Sequence edits to an antibody Fv against the vibriobactin-specific isochorismatase carrier domain

The target was the carrier domain of vibriobactin-specific isochorismatase from Vibrio cholerae serotype O1.

Target sequence: KLTGLSLRTMQHDVAAALNLSVDEVDVQENLLFLGLDSIRAIQLLEKWKAQGADISFAQLMEHVTLQQWWQTIQANL

Starting Fv, with heavy (H:) and light (L:) chains each numbered sequentially: VH: QVQLVQSGAEVKKPGASVKVSCKASGYTFTRYQIHWVRQAPGQGLEWMGYILPFKGEAKYNEKFKGKATMTSDTSASTAYMELSSLRSDDTAVYYCARPTTSPGLSFGYWGQGTTVTVSS VL: DIVMTQSPSTLSASVGDRVTITCKASQSVFRFFAWYQQKPGKAPKLLISDISKLQSGVPSRFSGSGSGTEFTLTISSLQPDDFATYFCQQSLMPPFTFGQGTKLEIK

Predicted complex (target, then binder):
């Protein structure tokens, strides 16, 4: 059960982590190329797990875009 | 095809600075980081940092903060790294590199290297 | 910093030999691990990404394996073109450190 988690809130979370505006986080762009590193990705995943995401870091990192991450979370509910 | 072409060799005296260029072609310059890696004579590879061309921001290995300045010129599809206050132990080959499209940041494309020699 | 330690530092081998090079990370790097080949005077060349994913144009005699903190590069039947220095690298977190290198020499 997801609590307050959506593609849009994840977009805001990534933007905050990278010090970008939300509009600069293209949900179809490779997040590592925007400057997201594995440390930040782990921290974001822990936050999203507290909101009900039920996936591992390994599952998350099979993909590199926010849209794919959201789809992975949705598929594991 | 993706190609990174670096500026030519430089011979400098201690205390000088040098700016190495890395001209990119064959892809959308702003979509990929450009990393810098150095290799001192007879030594291994050492990651120095990268530049994010779309935002003009760099991230540095702490070892090279204050020594290296990484910039880019989007209109020229060129990344730059400037080394300041050169010392003899800055003598090395400096490479630029771009990641592949794989999930990790594996460097699939490399410039030919720029030799910087610092001698008194 | 994640320390990447290769062994051996130098390896002498003959054409046709099976050789292995190991790399240990000071902490788990998951799949964020790659192998590079470098010949004198040339830039490094990416051989294997994501532990075991062979790059386009790299001969099938090269393979990568491992998990967590220990990784292996294997050349099943050494060819003259394979004499070079090999580096591992982690890309989990900055600084994206390389191993110290393994020089593969003839004989």
């Amino acid at each position: 059960k997801l609590t307050g988690l959506s593609l849009r809130t994840m977009q805001h979370d990534v933007a905050a982590a990278l010090n970008l505006s939300v509009d600069e986080v293209d949900v179809q762009e490779n997040l590592l190329f925007l400057g997201l590193d594995s440390i930040r990705a782990i921290q974001l995943l822990e936050k999203w797990k507290a909101q009900g995401a039920d996936i591992s870091f390994a599952q998350l990192m099979e993909h590199v875009t926010l849209q794919q991450w959201w789809q992975t979370i949705q598929a594991n509910l | 095809q993706v190609q990174l072409v670096q500026s030519g060799a430089e011979v400098k005296k201690p205390g000088a600075s040098v700016k190495v260029s890395c001209k990119a072609s064959g892809y959308t310059f702003t979509r990929y980081q450009i990393h810098w890696v150095r290799q001192a004579p007879g030594q291994g590879l050492e990651w120095m940092g990268y530049i994010l061309p779309f935002k003009g921001e760099a991230k540095y290995n702490e070892k090279f903060k204050g020594k290296a300045t990484m910039t880019s010129d989007t209109s020229a599809s060129t990344a730059y790294m400037e080394l300041s206050s050169l010392r003899s132990d800055d003598t090395a080959v400096y490479y630029c590199a771009r990641p592949t499209t794989s999930p990790g940041l594996s460097f699939g494309y490399w410039g030919q290297g720029t030799t910087v020699t610092v001698s008194s | 910093d994640i320390v990447m330690t290769q062994s051996p530092s130098t390896l002498s081998a003959s054409v046709g030999d099976r050789v292995t090079i190991t790399c240990k990370a000071s902490q788990s790097v998951f799949r964020f691990f790659a192998w590079y080949q470098q010949k004198p005077g040339k830039a490094p060349k990416l051989l294997i990404s994501d532990i075991s994913k062979l790059q386009s144009g790299v001969p099938s005699r090269f393979s990568g394996s491992g998990s967590g903190t220990e990784f292996t590069l294997t050349i099943s039947s050494l060819q003259p073109d394979d004499f070079a220095t090999y580096f591992c690298q982690q890309s989990l977190m900055p600084p994206f450190t390389f191993g110290q290198g393994t020089k593969l020499e003839i004989k």

All structures and outcomes described here were predicted computationally, not measured.

Round 1. The edits H:G104L/L:F30L ranked far higher than the starting design and gave the new parent sequence. In CDR-L1, L:Phe30 had rested on target Phe57, whereas leucine lay against target Ala58 and Met61, and L:Leu92 took up Phe57. In CDR-H3, H:Leu104 only grazed the target, much as glycine had. The contacts suggested a better light-chain fit, although neither edit was isolated.

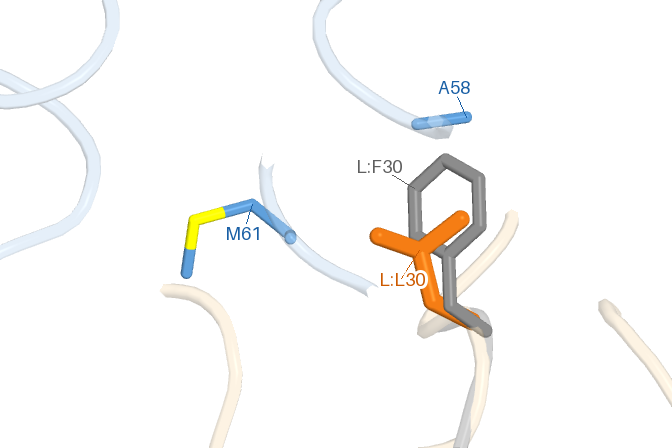
L:F30L beside target Ala58 and Met61 (blue), with the old side chain gray, the new one orange and the old binder superimposed on the new pose. The close-ups each come from a single predicted structure, whose polar contacts are dashed; the text goes by what most predictions agree on, which may be fewer bonds.

Round 2. L:F32L, in CDR-L1, ranked far lower than the parent sequence and was discarded. L:Phe32 had covered target Leu32 and Met61; with leucine, the Fv could not be placed reliably. This hydrophobic patch may have needed the broad face of a ring.

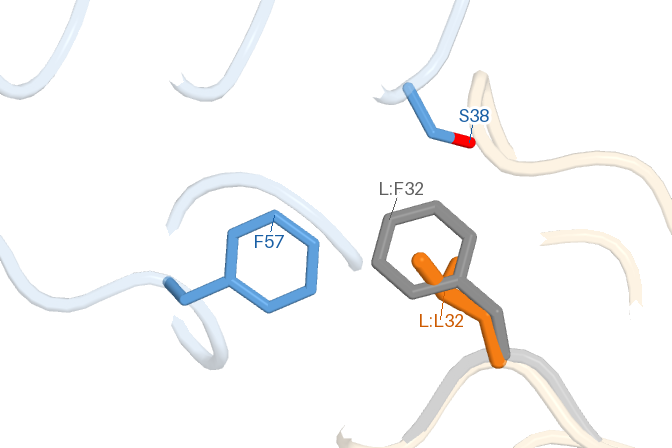
L:F32L with target Ser38 and Phe57, the old binder superimposed on the new pose.

Round 3. L:F32M also ranked far lower and was dropped. No dependable binding arrangement emerged, suggesting that even a flexible hydrophobic chain could not replace the ring against target Leu32 and Met61.

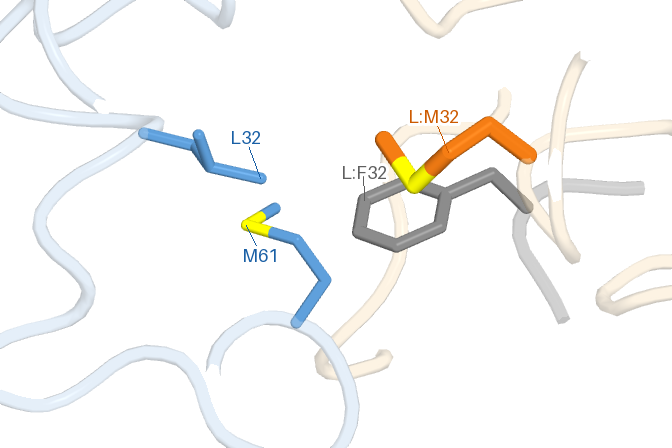
L:F32M with target Leu32 and Met61.

Round 4. With L:M93F, in CDR-L3, the design ranked higher and became the parent sequence. Methionine had contacted target Ser38, while phenylalanine also reached target Ile39, Ile42 and Phe57. The larger, rigid side chain probably buried more of these nonpolar helical residues.

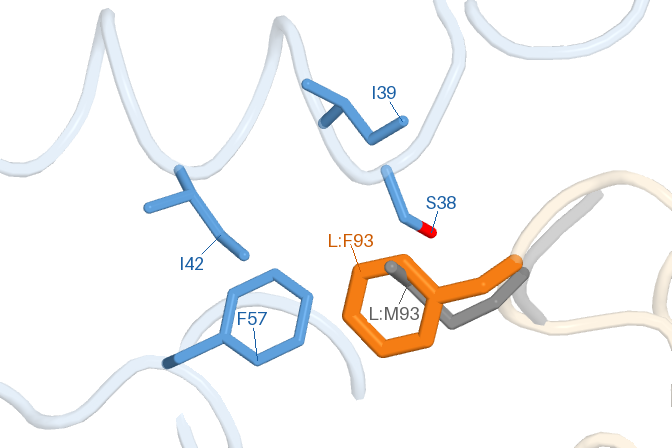
L:M93F with target Ser38, Ile39, Ile42 and Phe57.

Round 5. L:F32Y/L:K53T ranked slightly higher, and both edits were carried forward. L:Tyr32 gave up packing against target Leu32 but stayed on target Met61 and added a hydrogen bond to its backbone. Neither lysine nor threonine at L:53, in CDR-L2, engaged the target consistently. The new hydroxyl was a plausible source of the small gain, but was not tested alone.

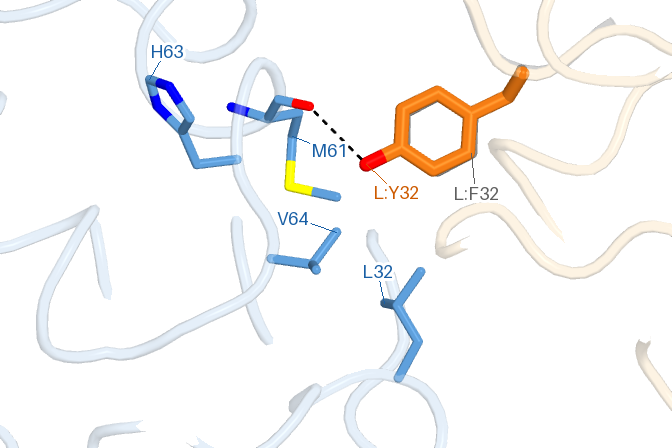
L:F32Y with target Leu32, Met61, His63 and Val64.

Round 6. The pair L:L30F/L:L92F ranked far lower and was rejected. L:Phe30 exchanged target Met61 for Phe57. In CDR-L3, L:Phe92 kept its backbone hydrogen bond to target Ser38 and spread over Ser38, Phe57 and Met61, while L:Phe93 lost target Ile42 and Phe57. The added rings may have crowded L:Phe93 out of place, though their separate effects were unresolved.

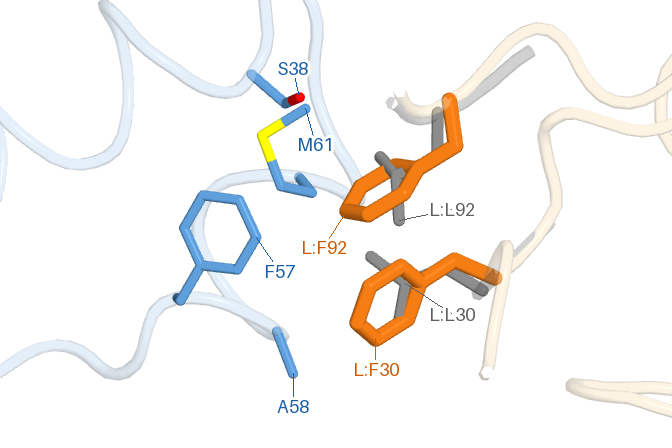
L:L30F/L:L92F with target Ser38, Phe57, Ala58 and Met61.

Round 7. H:P99I/H:S106A, both in CDR-H3, left the ranking about the same and were not kept. Isoleucine settled against target Phe33, which H:Pro99 had only brushed, and H:106 made no lasting contact as either residue. The extra hydrophobic contact brought no evident net benefit.

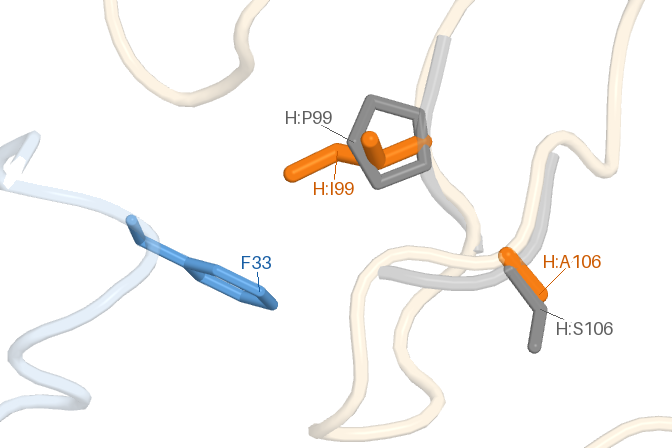
H:P99I/H:S106A with target Phe33.

Round 8. H:K55I/L:F93M ranked lower, so the parent sequence stood. In CDR-H2, isoleucine retained the contact with target Leu20 but lost lysine's hydrogen bond to the target Leu18 backbone. L:Met93 held target Ile42 without reaching Ser38 or Phe57. Given round 4, removing the ring probably contributed to the decline.

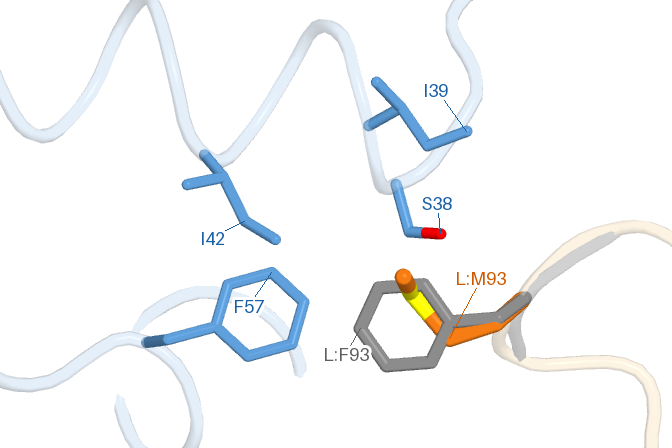
L:F93M with target Ser38, Ile39, Ile42 and Phe57.

Round 9. On its own, L:L30Y ranked far lower and was discarded. Like phenylalanine before it, tyrosine lay on target Phe57 and Ala58 instead of Ala58 and Met61. A new salt bridge between L:Arg31 and target Glu62 did not rescue the design. An aromatic ring appeared to fit this site less well than branched leucine.

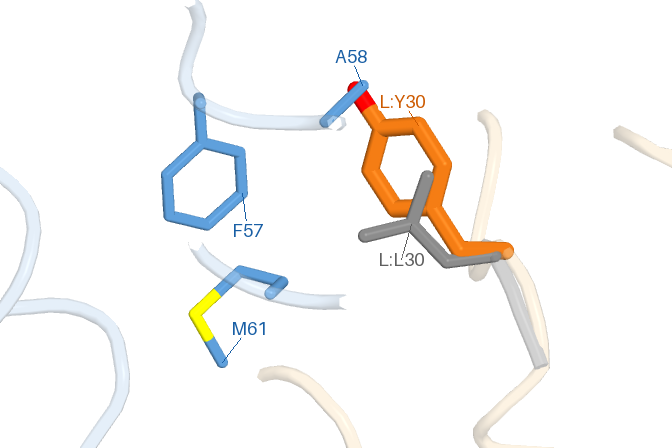
L:L30Y with target Phe57, Ala58 and Met61.

Round 10. The CDR-H3 edits H:P99V/H:P103Y ranked about level with the parent sequence and were not adopted. Valine leaned on target Phe33. Tyrosine preserved proline's contacts with target Asn30 and Val64, packed against target His63 and hydrogen-bonded to the Glu62 and His63 backbone. These additions did not explain the unchanged ranking.

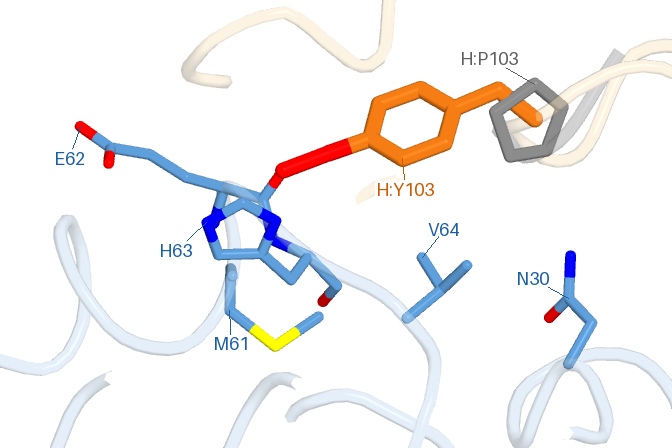
H:P103Y with target Asn30, Met61, Glu62, His63 and Val64.

Round 11. The design carrying H:Q33N/H:T101V ranked lower and was set aside. In CDR-H1, H:Gln33 had hydrogen-bonded to the target Leu32 backbone, which the shorter asparagine merely skimmed. In CDR-H3, valine lost the faint contact of H:Thr101 with target Phe33. Insufficient reach at H:33 was a likely cause, but the valine could have contributed.

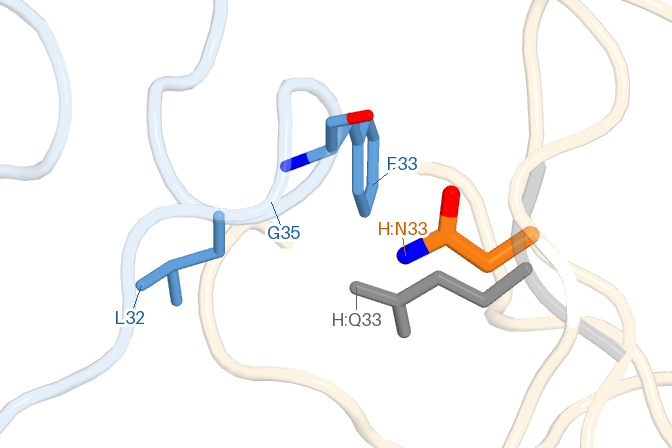
H:Q33N with target Leu32, Phe33 and Gly35.

Round 12. H:L104R made little difference to the ranking, and leucine was retained. Arginine replaced glancing contacts with target Leu32 and Val64 by a hydrogen bond to the target Glu62 backbone. Tolerance of such different side chains suggested a peripheral position.

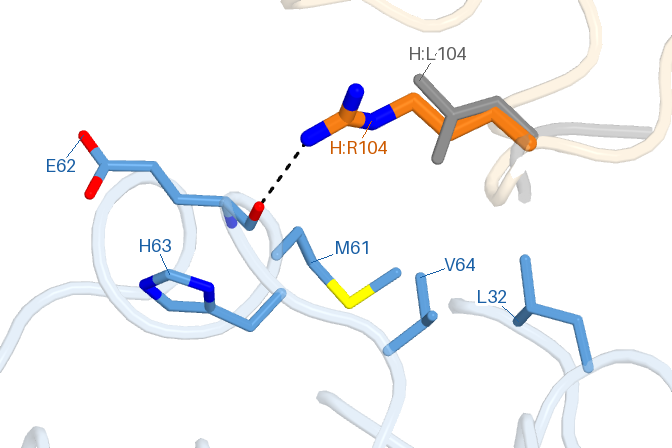
H:L104R with target Leu32, Met61, Glu62, His63 and Val64.

Round 13. H:L52N, in CDR-H2, ranked lower and was not kept. Leucine had covered target Leu34 and Gly35, whereas asparagine hydrogen-bonded to the backbone of target Phe33 and Leu34. Nearby, H:Lys55 traded its bond to target Leu18 for a salt bridge with target Glu24. The new polar contacts, which compete with water, apparently did not repay the lost nonpolar packing.

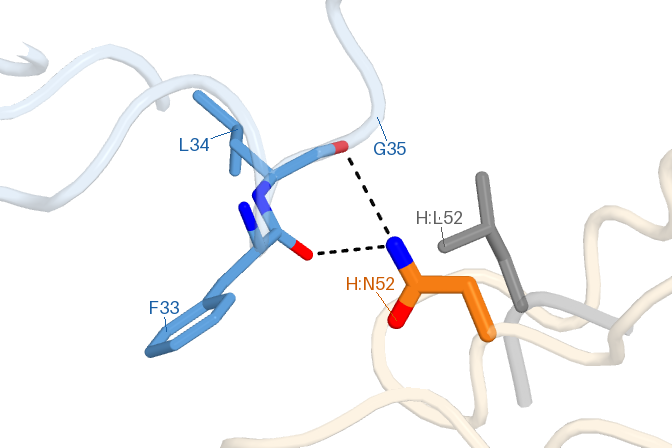
H:L52N with target Phe33, Leu34 and Gly35.

Round 14. Together, H:K59Q/L:L30A ranked far lower and were rejected. Alanine lost leucine's hold on target Ala58 and Met61, and L:Phe93 slipped off target Ile42. H:59, in CDR-H2, made only marginal contact before and after. Alanine was probably too small for its site, although it was not tested alone.

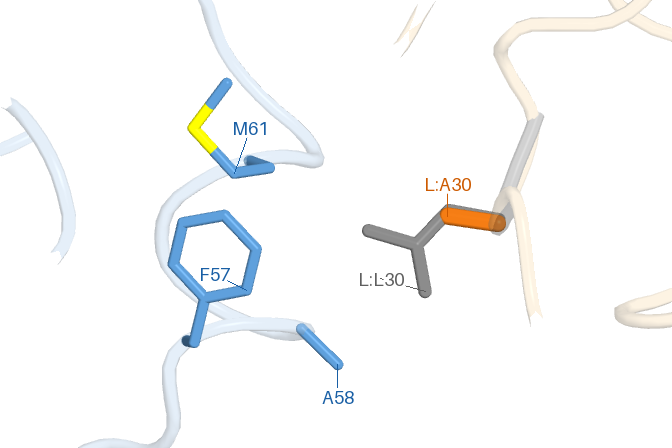
L:L30A with target Phe57, Ala58 and Met61.

Round 15. L:Y32M ranked far lower, and tyrosine stayed. Methionine lost both the packing and the hydrogen bond at target Met61 and scarcely reached target Leu32. H:Pro103 also lost its backbone bond to target Asn30, and H:Leu105 its contact with target Leu32. The ring may therefore have steadied the neighbouring CDR-H3 as well.

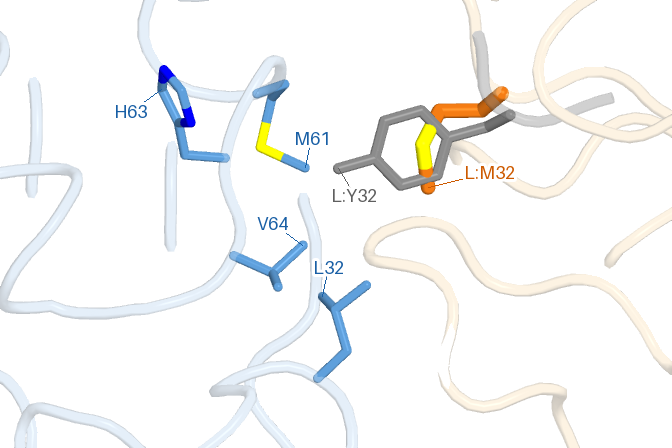
L:Y32M with target Leu32, Met61, His63 and Val64.

Round 16. With H:K55M, the design ranked about the same, and the parent sequence was kept. Methionine preserved the packing against target Leu20 without lysine's bond to the target Leu18 backbone. That bond thus seemed dispensable, which pointed further to L:F93M as the cost in round 8.

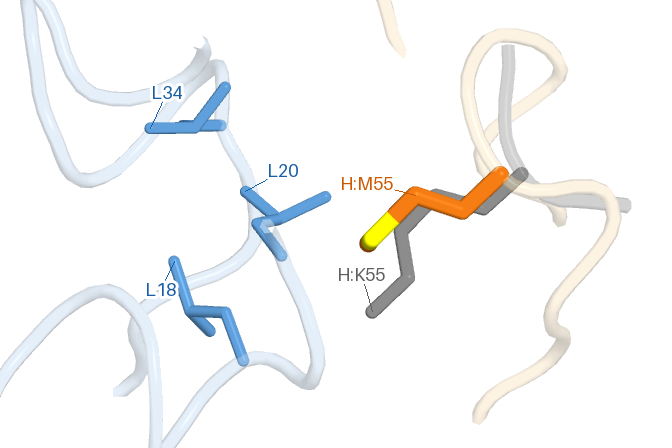
H:K55M with target Leu18, Leu20 and Leu34.

The best design came from round 5 and carried H:G104L/L:F30L/L:F32Y/L:K53T/L:M93F. It ranked far higher than the starting design, and its interface was predicted with confidence.

Final sequence: VH: QVQLVQSGAEVKKPGASVKVSCKASGYTFTRYQIHWVRQAPGQGLEWMGYILPFKGEAKYNEKFKGKATMTSDTSASTAYMELSSLRSDDTAVYYCARPTTSPLLSFGYWGQGTTVTVSS VL: DIVMTQSPSTLSASVGDRVTITCKASQSVLRYFAWYQQKPGKAPKLLISDISTLQSGVPSRFSGSGSGTEFTLTISSLQPDDFATYFCQQSLFPPFTFGQGTKLEIK

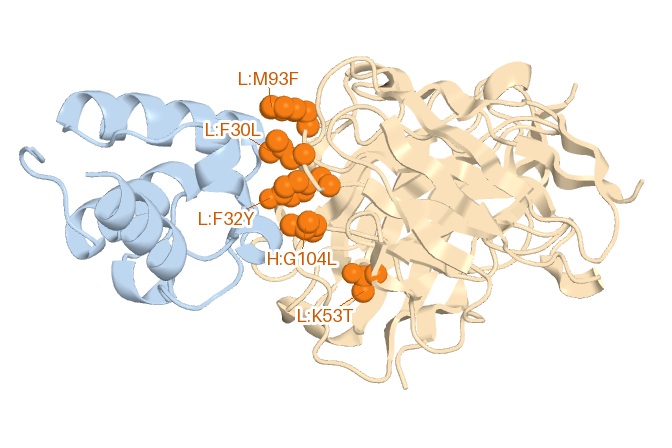
The final complex, with the target pale blue, the binder pale orange and the side chains that differ from the start as orange spheres.

Overall, the predictions favored closely fitted light-chain packing around target Phe57, Ala58 and Met61. They called for an aromatic ring at L:32, with tyrosine perhaps slightly ahead, and for phenylalanine over methionine at L:93, facing target Ile42 and Phe57. Medium-sized, branched leucine was preferred at L:30, alongside L:Leu92. In the heavy chain, they favored nonpolar H:Leu52 over target Leu34 and Gly35 and, less certainly, H:Gln33 reaching the target Leu32 backbone. H:Tyr32, H:Phe54 and H:Leu105 supplied further hydrophobic contacts but were never varied.

The predictions disfavored aliphatic residues at L:32, aromatic residues or probably alanine at L:30, and polar asparagine at H:52. Extra contacts from H:99, H:103 and H:104 brought no clear gain in predicted binding, suggesting that side-chain shape at the light-chain patch mattered more than enlarging the interface.